# Minibinder design against a DUF309 domain-containing protein

The target was a DUF309 domain-containing protein from unclassified Anaerolineaceae.

Target sequence: MTKRKEEVPQEVNDGIRLLNQDQFYEAHEAFETSWRRTQDPSREFYRALLQVSGGFFRLSQGKPQASKEFFTHALKWLALFPSPLLGFNTGILIDDIQKINNEIENGYLDIQELKEMLHLLYKSEMSTQ

Starting binder: QLSDEEADKIWEEAWAKEDEALEKAQKGELTEEDREEADKVFGKAEELTFRGYFKKVKEAEEQ

A model of the two together, with the target as the first chain:
């Protein structure tokens, strides 16, 4: 049994850390780097992540309708993959993003509260042990 | 300076291309050319609409 940490590009971990720090554009760039470096079909998982960060970036610019477009397309890319993928629970991630989009539709735009819905960002799931 | 309407139209095209890529991916038919075309349109839309942030980053890179 050799399964430890999967070959997730380091930029994915950087992107998640940057999302936690509200550096949404920088997180987007990190996930984009992962997408460009990866040649197999799992690259589109990183496309979904860059679109999640883009959604938060557009929220930070005061553009909630634009943010929903990003989150919606992230959901479409994620739907192509099984759960789990590369150690991530993509089912939970899909559910989280759907809830975020619903809150934005209902006019709830507090970025910190929306980030709390994203389990990807929780410290226990981001352990660097 | 792009108006909100101009920005919306640019993103409509970018998302349409992204949706085309998604449909091909669902069918197992997505090529590298398709990915590059969708990404080119997507990246251009970002460049045109993320204006304040891109300008600030470009200035830093020139230092």
């Amino acid at each position: 049994m050799t399964k430890r940490k999967e070959e997730v590009p380091q930029e994915v971990n950087d992107g998640i850390r940057l999302l936690n720090q509200d550096q949404f554009y920088e997180a987007h760039e990190a996930f984009e780097t992962s997408w460009r470096r990866t040649q197999d079909p799992s690259r589109e998982f990183y496309r979904a992540l860059l679109q999640v960060s883009g959604g938060f970036f557009r929220l930070s610019q005061g553009k909630p309708q634009a943010s929903k477009e990003f989150f919606t397309h992230a959901l479409k890319w994620l739907a192509l993959f099984p759960s789990p993928l590369l150690g991530f629970n993509t089912g939970i991630l899909i559910d989280d993003i759907q809830k975020i989009n619903n809150e934005i539709e209902n006019g709830y735009l507090d970025i910190q509260e929306l980030k709390e819905m994203l389990h990807l960002l929780y410290k226990s799931e981001m352990s660097t042990q | 300076q792009l108006s909100d309407e101009e920005a919306d139209k640019i993103w409509e095209e970018a998302w349409a291309k992204e949706d085309e890529a998604l449909e091909k991916a669902q069918k197992g038919e997505l090529t590298e050319e398709d990915r590059e075309e969708a990404d080119k349109v997507f990246g251009k839309a970002e460049e045109l609409t993320f204006r304040g942030y891109f300008k600030k980053v470009k200035e830093a890179e020139e230092q």

All structures and binding effects here came from computational prediction and were not measured.

## Round 1: D19N

The binder's D19, in helix 1, hydrogen-bonded to target H73 and formed a salt bridge with target K76. Swapping it for asparagine was a predicted loss. N19 kept only a hydrogen bond to K76, suggesting that the charge helped in this design.

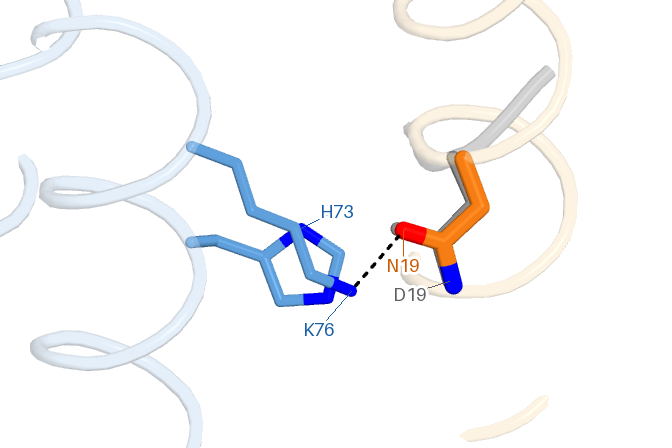
D19N beside target H73 and K76, with the old side chain gray, the new one orange and target residues blue. Throughout, dashed lines are the polar contacts of just the one model drawn; the text goes by what most predictions agree on, which may be fewer bonds.

## Round 2: A21E

A21, also in helix 1, rested against target W77. Glutamate there underperformed in silico. It kept that contact and paired with target R47, but the binder's D39 lost its own bridge to R47, so the two acids may have competed.

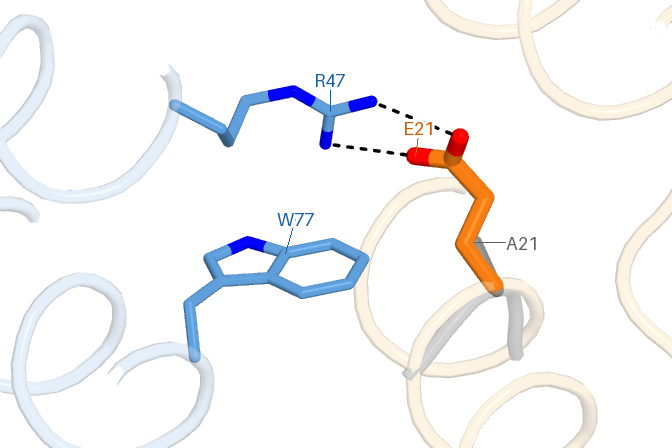
A21E with target R47 and W77.

## Round 3: L22V

The binder's L22 lay against target K76 and W77. Valine was predicted to be harmless and reached the same residues, so a smaller aliphatic group seemed sufficient. The starting design remained the current lead.

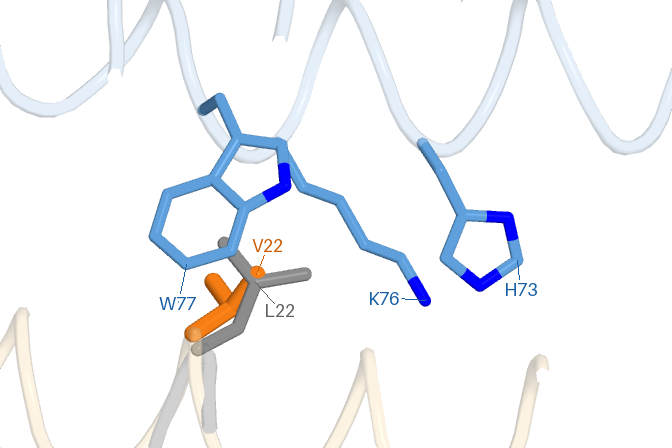
L22V with target H73, K76 and W77.

## Round 4: W15N/L22W/F50Y

In helix 1, W15 covered target E69, F70 and H73, and L22 met K76 and W77. In helix 2, F50 contacted target Y25, F57 and R58.

Together the swaps were predicted to be severely damaging, and the binder shifted on the target. N15 retained only H73, W22 traded W77 for L80, and Y50 hydrogen-bonded to Y25 and the G54 backbone. Losing the broad tryptophan face at 15 plausibly hurt, but the effects could not be separated.

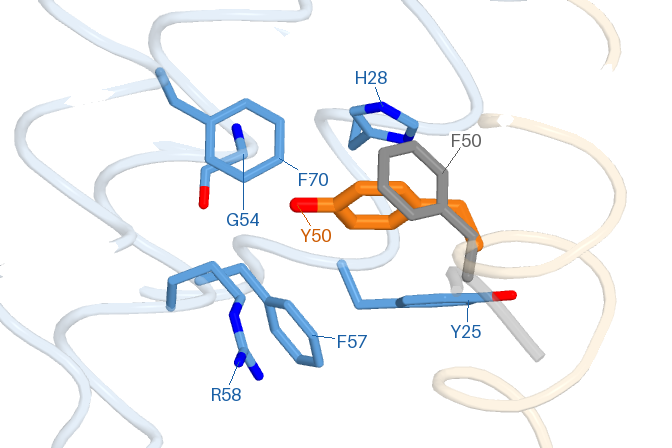
F50Y with target Y25, H28, G54, F57, R58 and F70, the old binder laid onto the new pose.

## Round 5: D4E/F42Y/V57Q

D4, early in helix 1, paired with target K63. In helix 2, F42 touched target L50 and F70, while V57 had no consistent partner. The combination outperformed the starting design in silico and became the current lead.

The longer E4 bridged to target R58 as well as K63. Y42 lay against W35, R47 and L50 and hydrogen-bonded to Q51, while Q57 grazed Q61. Added reach and polar contacts may have helped, though no single swap could be credited.

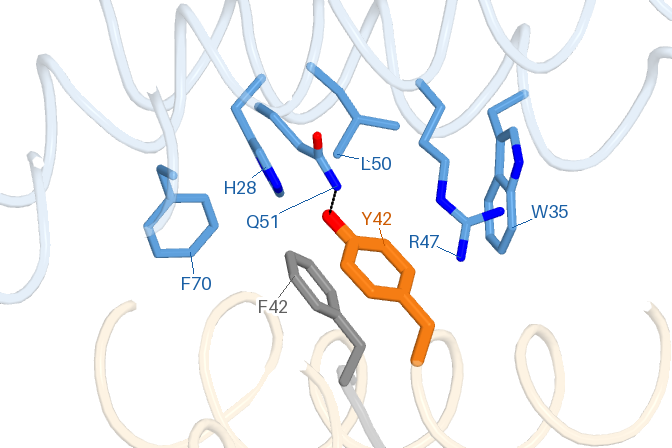
F42Y with target H28, W35, R47, L50, Q51 and F70.

## Round 6: D19N

In the current lead, D19 still engaged target H73 and K76. This time asparagine was predicted to be tolerated, though not adopted. As before, N19 bonded only to K76 and the binder's E18 picked up a hydrogen bond to H73. The contacts did not explain the different outcome, but the charge was evidently not always needed.

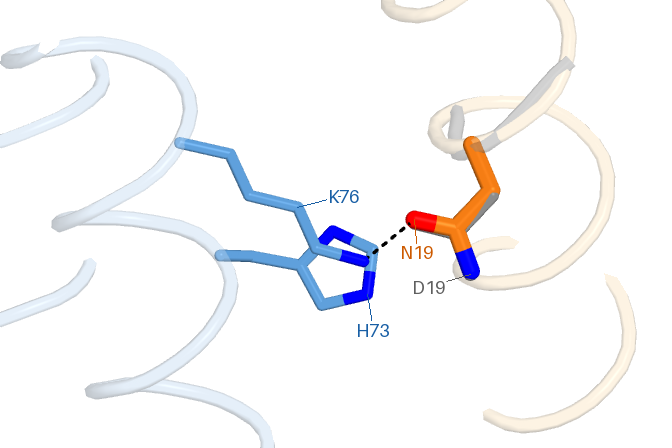
D19N with target H73 and K76.

## Round 7: E4K/Y42N/F54N

E4 paired with target R58 and K63, Y42 sat among W35, R47, L50 and Q51, and F54 in helix 2 lay against F57 and R58. Replacing all three brought a large predicted loss and a shifted pose.

K4 had no stable partner, N42 only brushed target R47, and N54 met Y25. Charge reversal near basic residues and the removal of two aromatic rings were both plausible causes.

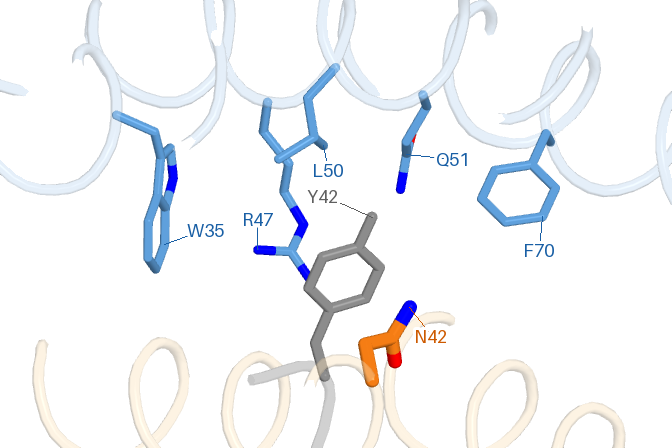
Y42N with target W35, R47, L50, Q51 and F70.

## Round 8: L22I

L22 still leaned on target K76 and W77. Isoleucine made no appreciable predicted difference and was not kept. Like valine, it preserved both contacts, suggesting that aliphatic shape mattered little here.

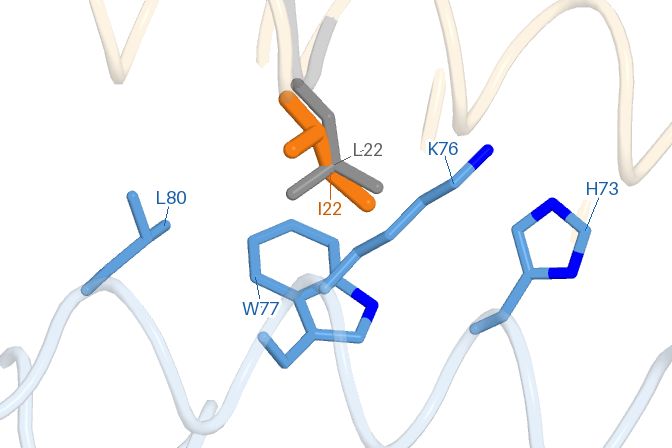
L22I with target H73, K76, W77 and L80.

## Round 9: E46V

E46, in helix 2, hydrogen-bonded to target H28 but sat close to the negatively charged target E32. Valine was predicted to improve binding, and this design became the current lead.

V46 nestled against H28. The binder's Y42 moved its hydrogen bond from target Q51 to H28 and gained nonpolar contact with Q51 and F70. Relief of charge repulsion probably contributed, along with the resettled tyrosine.

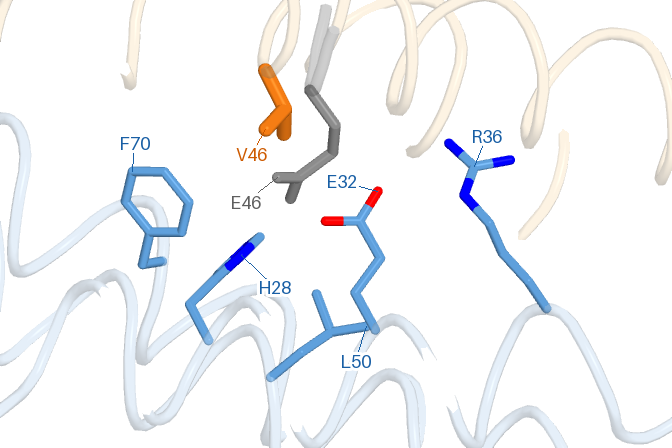
E46V with target H28, E32, R36, L50 and F70.

## Round 10: Y53I

Y53, in helix 2, lay against target F57 and R58, with a backbone hydrogen bond to Q61. Isoleucine was predicted to be harmful. It touched F57 and Q61 but lost R58 and the backbone bond, perhaps because a short branched group could not span what the ring had.

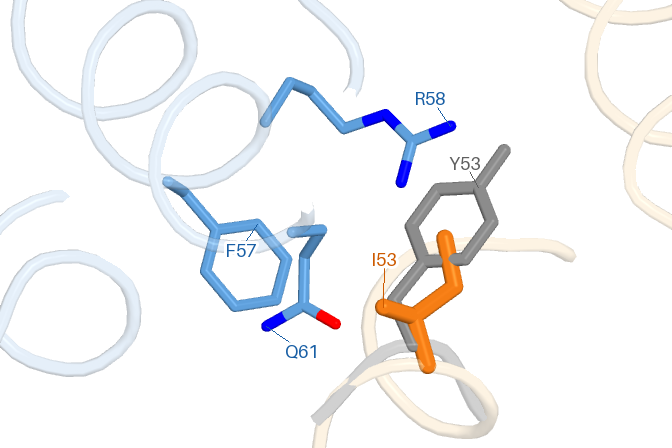
Y53I with target F57, R58 and Q61.

## Round 11: R35F/F50M/F54L

In helix 2, R35 paired with target E44 while lying near the like-charged R43. F50 contacted target Y25, H28, F57 and F70, and F54 met Y25, E26 and F57. The triple swap underperformed in silico.

F35 found target W35, R43, E44 and W77 but gave up the salt bridge. M50 kept only F57, and L54 only Y25. Thinner coverage of the target's aromatic patch may have outweighed the new contacts.

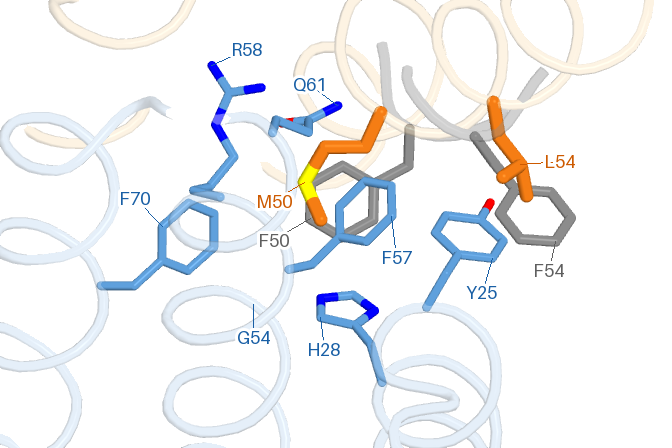
F50M/F54L with target Y25, H28, G54, F57, R58, Q61 and F70.

## Round 12: F54Y

The ring of F54 rested on target Y25, E26 and F57. Tyrosine was predicted to be tolerated, and the current lead stood. Y54 kept those contacts and added a hydrogen bond to E26, which perhaps offered little advantage over bonding to water.

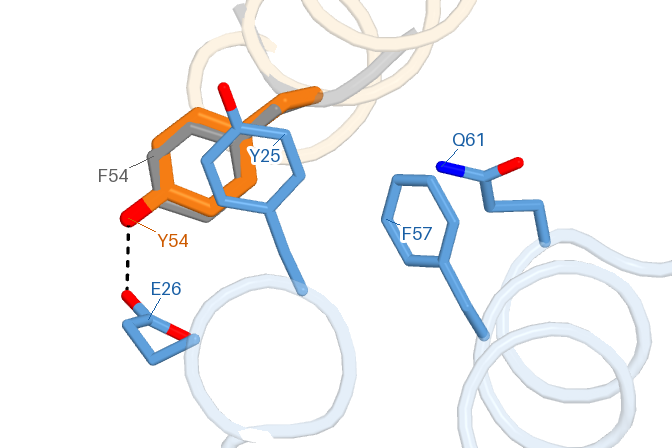
F54Y with target Y25, E26, F57 and Q61.

## Round 13: A38F

A38, in helix 2, only grazed target R47. Phenylalanine was predicted to impair binding severely. It found no lasting target contact, while the binder's R35 lost its bridge to E44 and Y42 lost H28 and Q51. The bulky ring probably disturbed its neighbors.

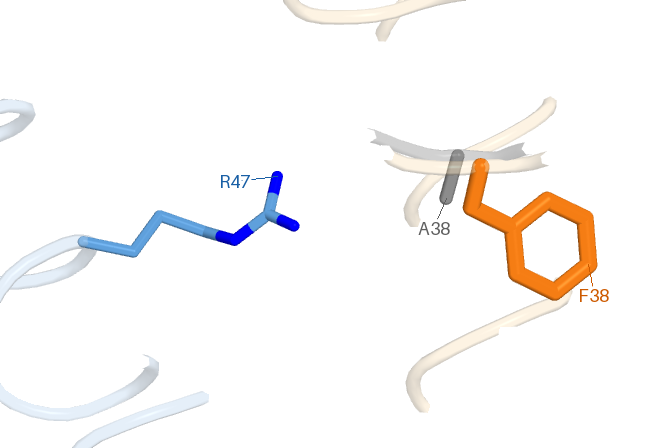
A38F with target R47.

## Round 14: D39W

D39, in helix 2, touched target W35 and formed salt bridges with R43 and R47, despite the nearby acid E44. Tryptophan gave a predicted loss. It spread across target E32, W35, R36 and L50, but the bridges vanished and the binder's Y53 lost its contacts. Added surface apparently could not replace charge pairing.

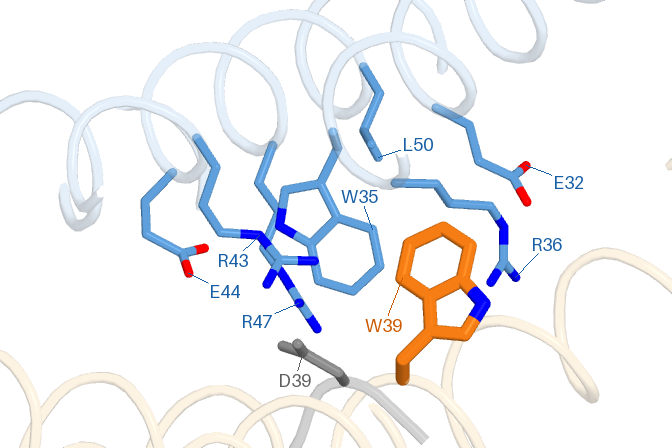
D39W with target E32, W35, R36, R43, E44, R47 and L50.

## Round 15: D39N

Asparagine is a neutral near-match in size for D39, the partner of target R43 and R47. This swap was predicted to be harmful. N39 kept W35 and hydrogen-bonded to R47 without either salt bridge, pointing to charge as the likely requirement.

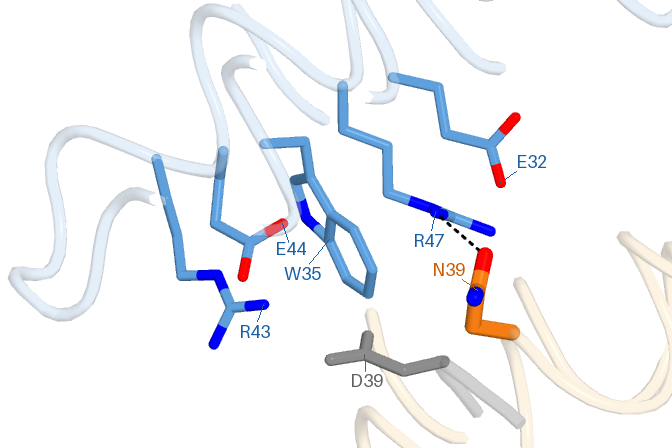
D39N with target E32, W35, R43, E44 and R47.

## Round 16: E4K/D19E/Y42D

E4 paired with target K63, and D19 engaged H73 and K76. Y42 hydrogen-bonded to target H28 amid W35, L50, Q51 and F70. The resulting design underperformed by a wide margin in silico.

E19 preserved the hydrogen bond and salt bridge, but K4 had no partner and D42 barely reached the target. As in round 7, lysine at 4 came with a small polar residue at 42, so either or both could have been responsible.

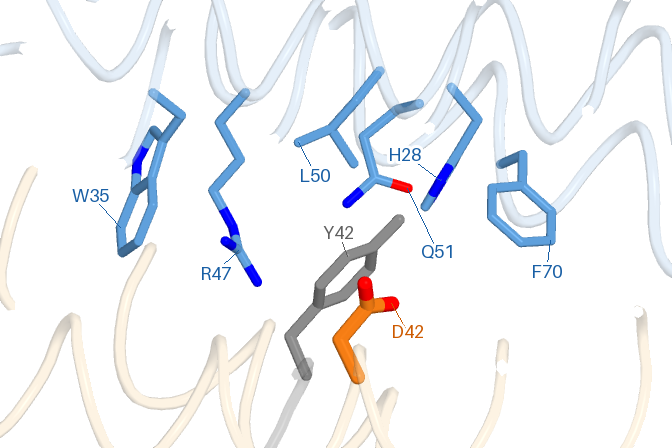
Y42D with target H28, W35, R47, L50, Q51 and F70.

## Round 17: E18D/D39Q/Q57E

E18, in helix 1, bridged to target R47, hydrogen-bonded to Q51 and W77, and touched H73. D39 paired with target R43 and R47, while Q57 bonded to S60 and leaned on Q61. The swaps were jointly predicted to be damaging.

The shorter D18 kept its hydrogen bonds but lost R47, Q39 had no charge to offer, and E57 lost contact. Leaving R47 without a salt bridge from either position was a likely cause, consistent with the other swaps at 39.

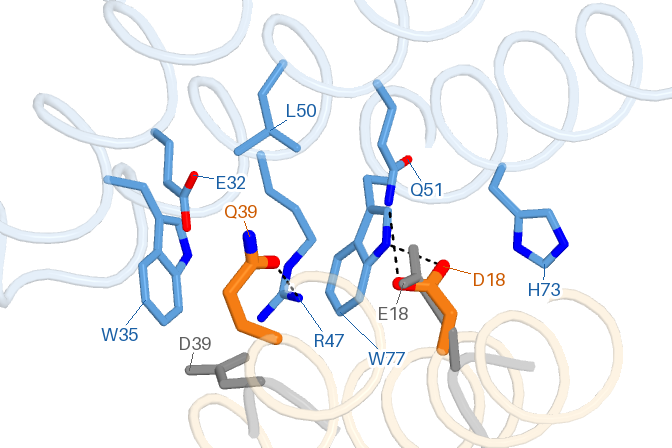
E18D/D39Q with target E32, W35, R47, L50, Q51, H73 and W77.

## Round 18: F50Y

F50 sat among target Y25, H28, F57 and F70. Adding a hydroxyl produced a large predicted loss. Y50 touched the same residues, so its own contacts did not explain the drop. Burying an unpaired hydroxyl may have been costly, and the binder's Y53 also lost F57 and its bond to Q61.

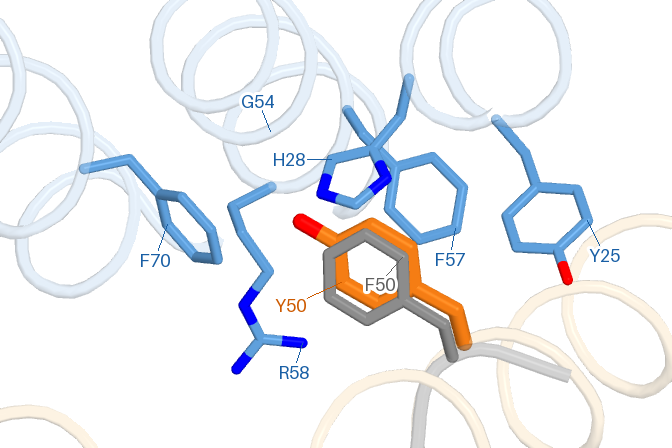
F50Y with target Y25, H28, G54, F57, R58 and F70.

## The final design

The best design came from round 9 and carried D4E/F42Y/E46V/V57Q. It far outperformed the start in silico, with a confidently predicted interface.

Final binder: QLSEEEADKIWEEAWAKEDEALEKAQKGELTEEDREEADKVYGKAVELTFRGYFKKQKEAEEQ

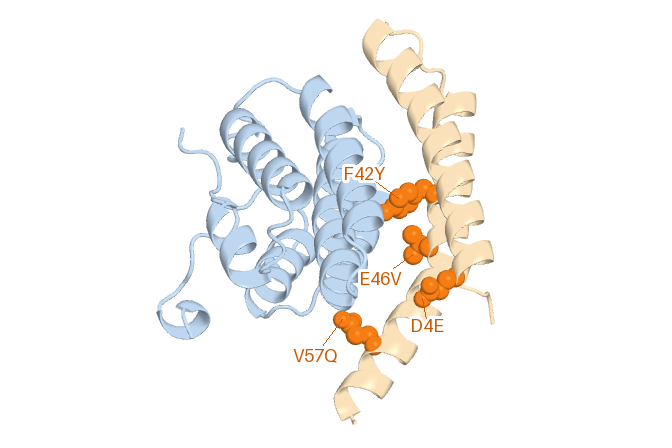
The final complex, with the target pale blue, the binder pale orange and side chains that differ from the start as orange spheres.

## What the target wants

The predictions favored aromatic residues along binder helix 2: tyrosine at 42 between target H28, W35, L50 and F70, phenylalanine at 50, tyrosine at 53, and either ring at 54, the last three around target F57. In helix 1, W11 and W15 covered target F70, though neither was tested alone, and leucine, valine or isoleucine served at 22.

Charge was favored selectively. Aspartate at 39 suited target R43 and R47, while position 46, near target E32, did better with valine than glutamate. E4, E18 and Q57 made useful-looking polar contacts but were changed only in combinations, and the value of D19 depended on the design.

The predictions argued against bulk at 38, a hydroxyl at 50, neutral residues at 39, isoleucine at 53 and glutamate at 21. Lysine at 4 combined with a small polar residue at 42 was also strongly disfavored.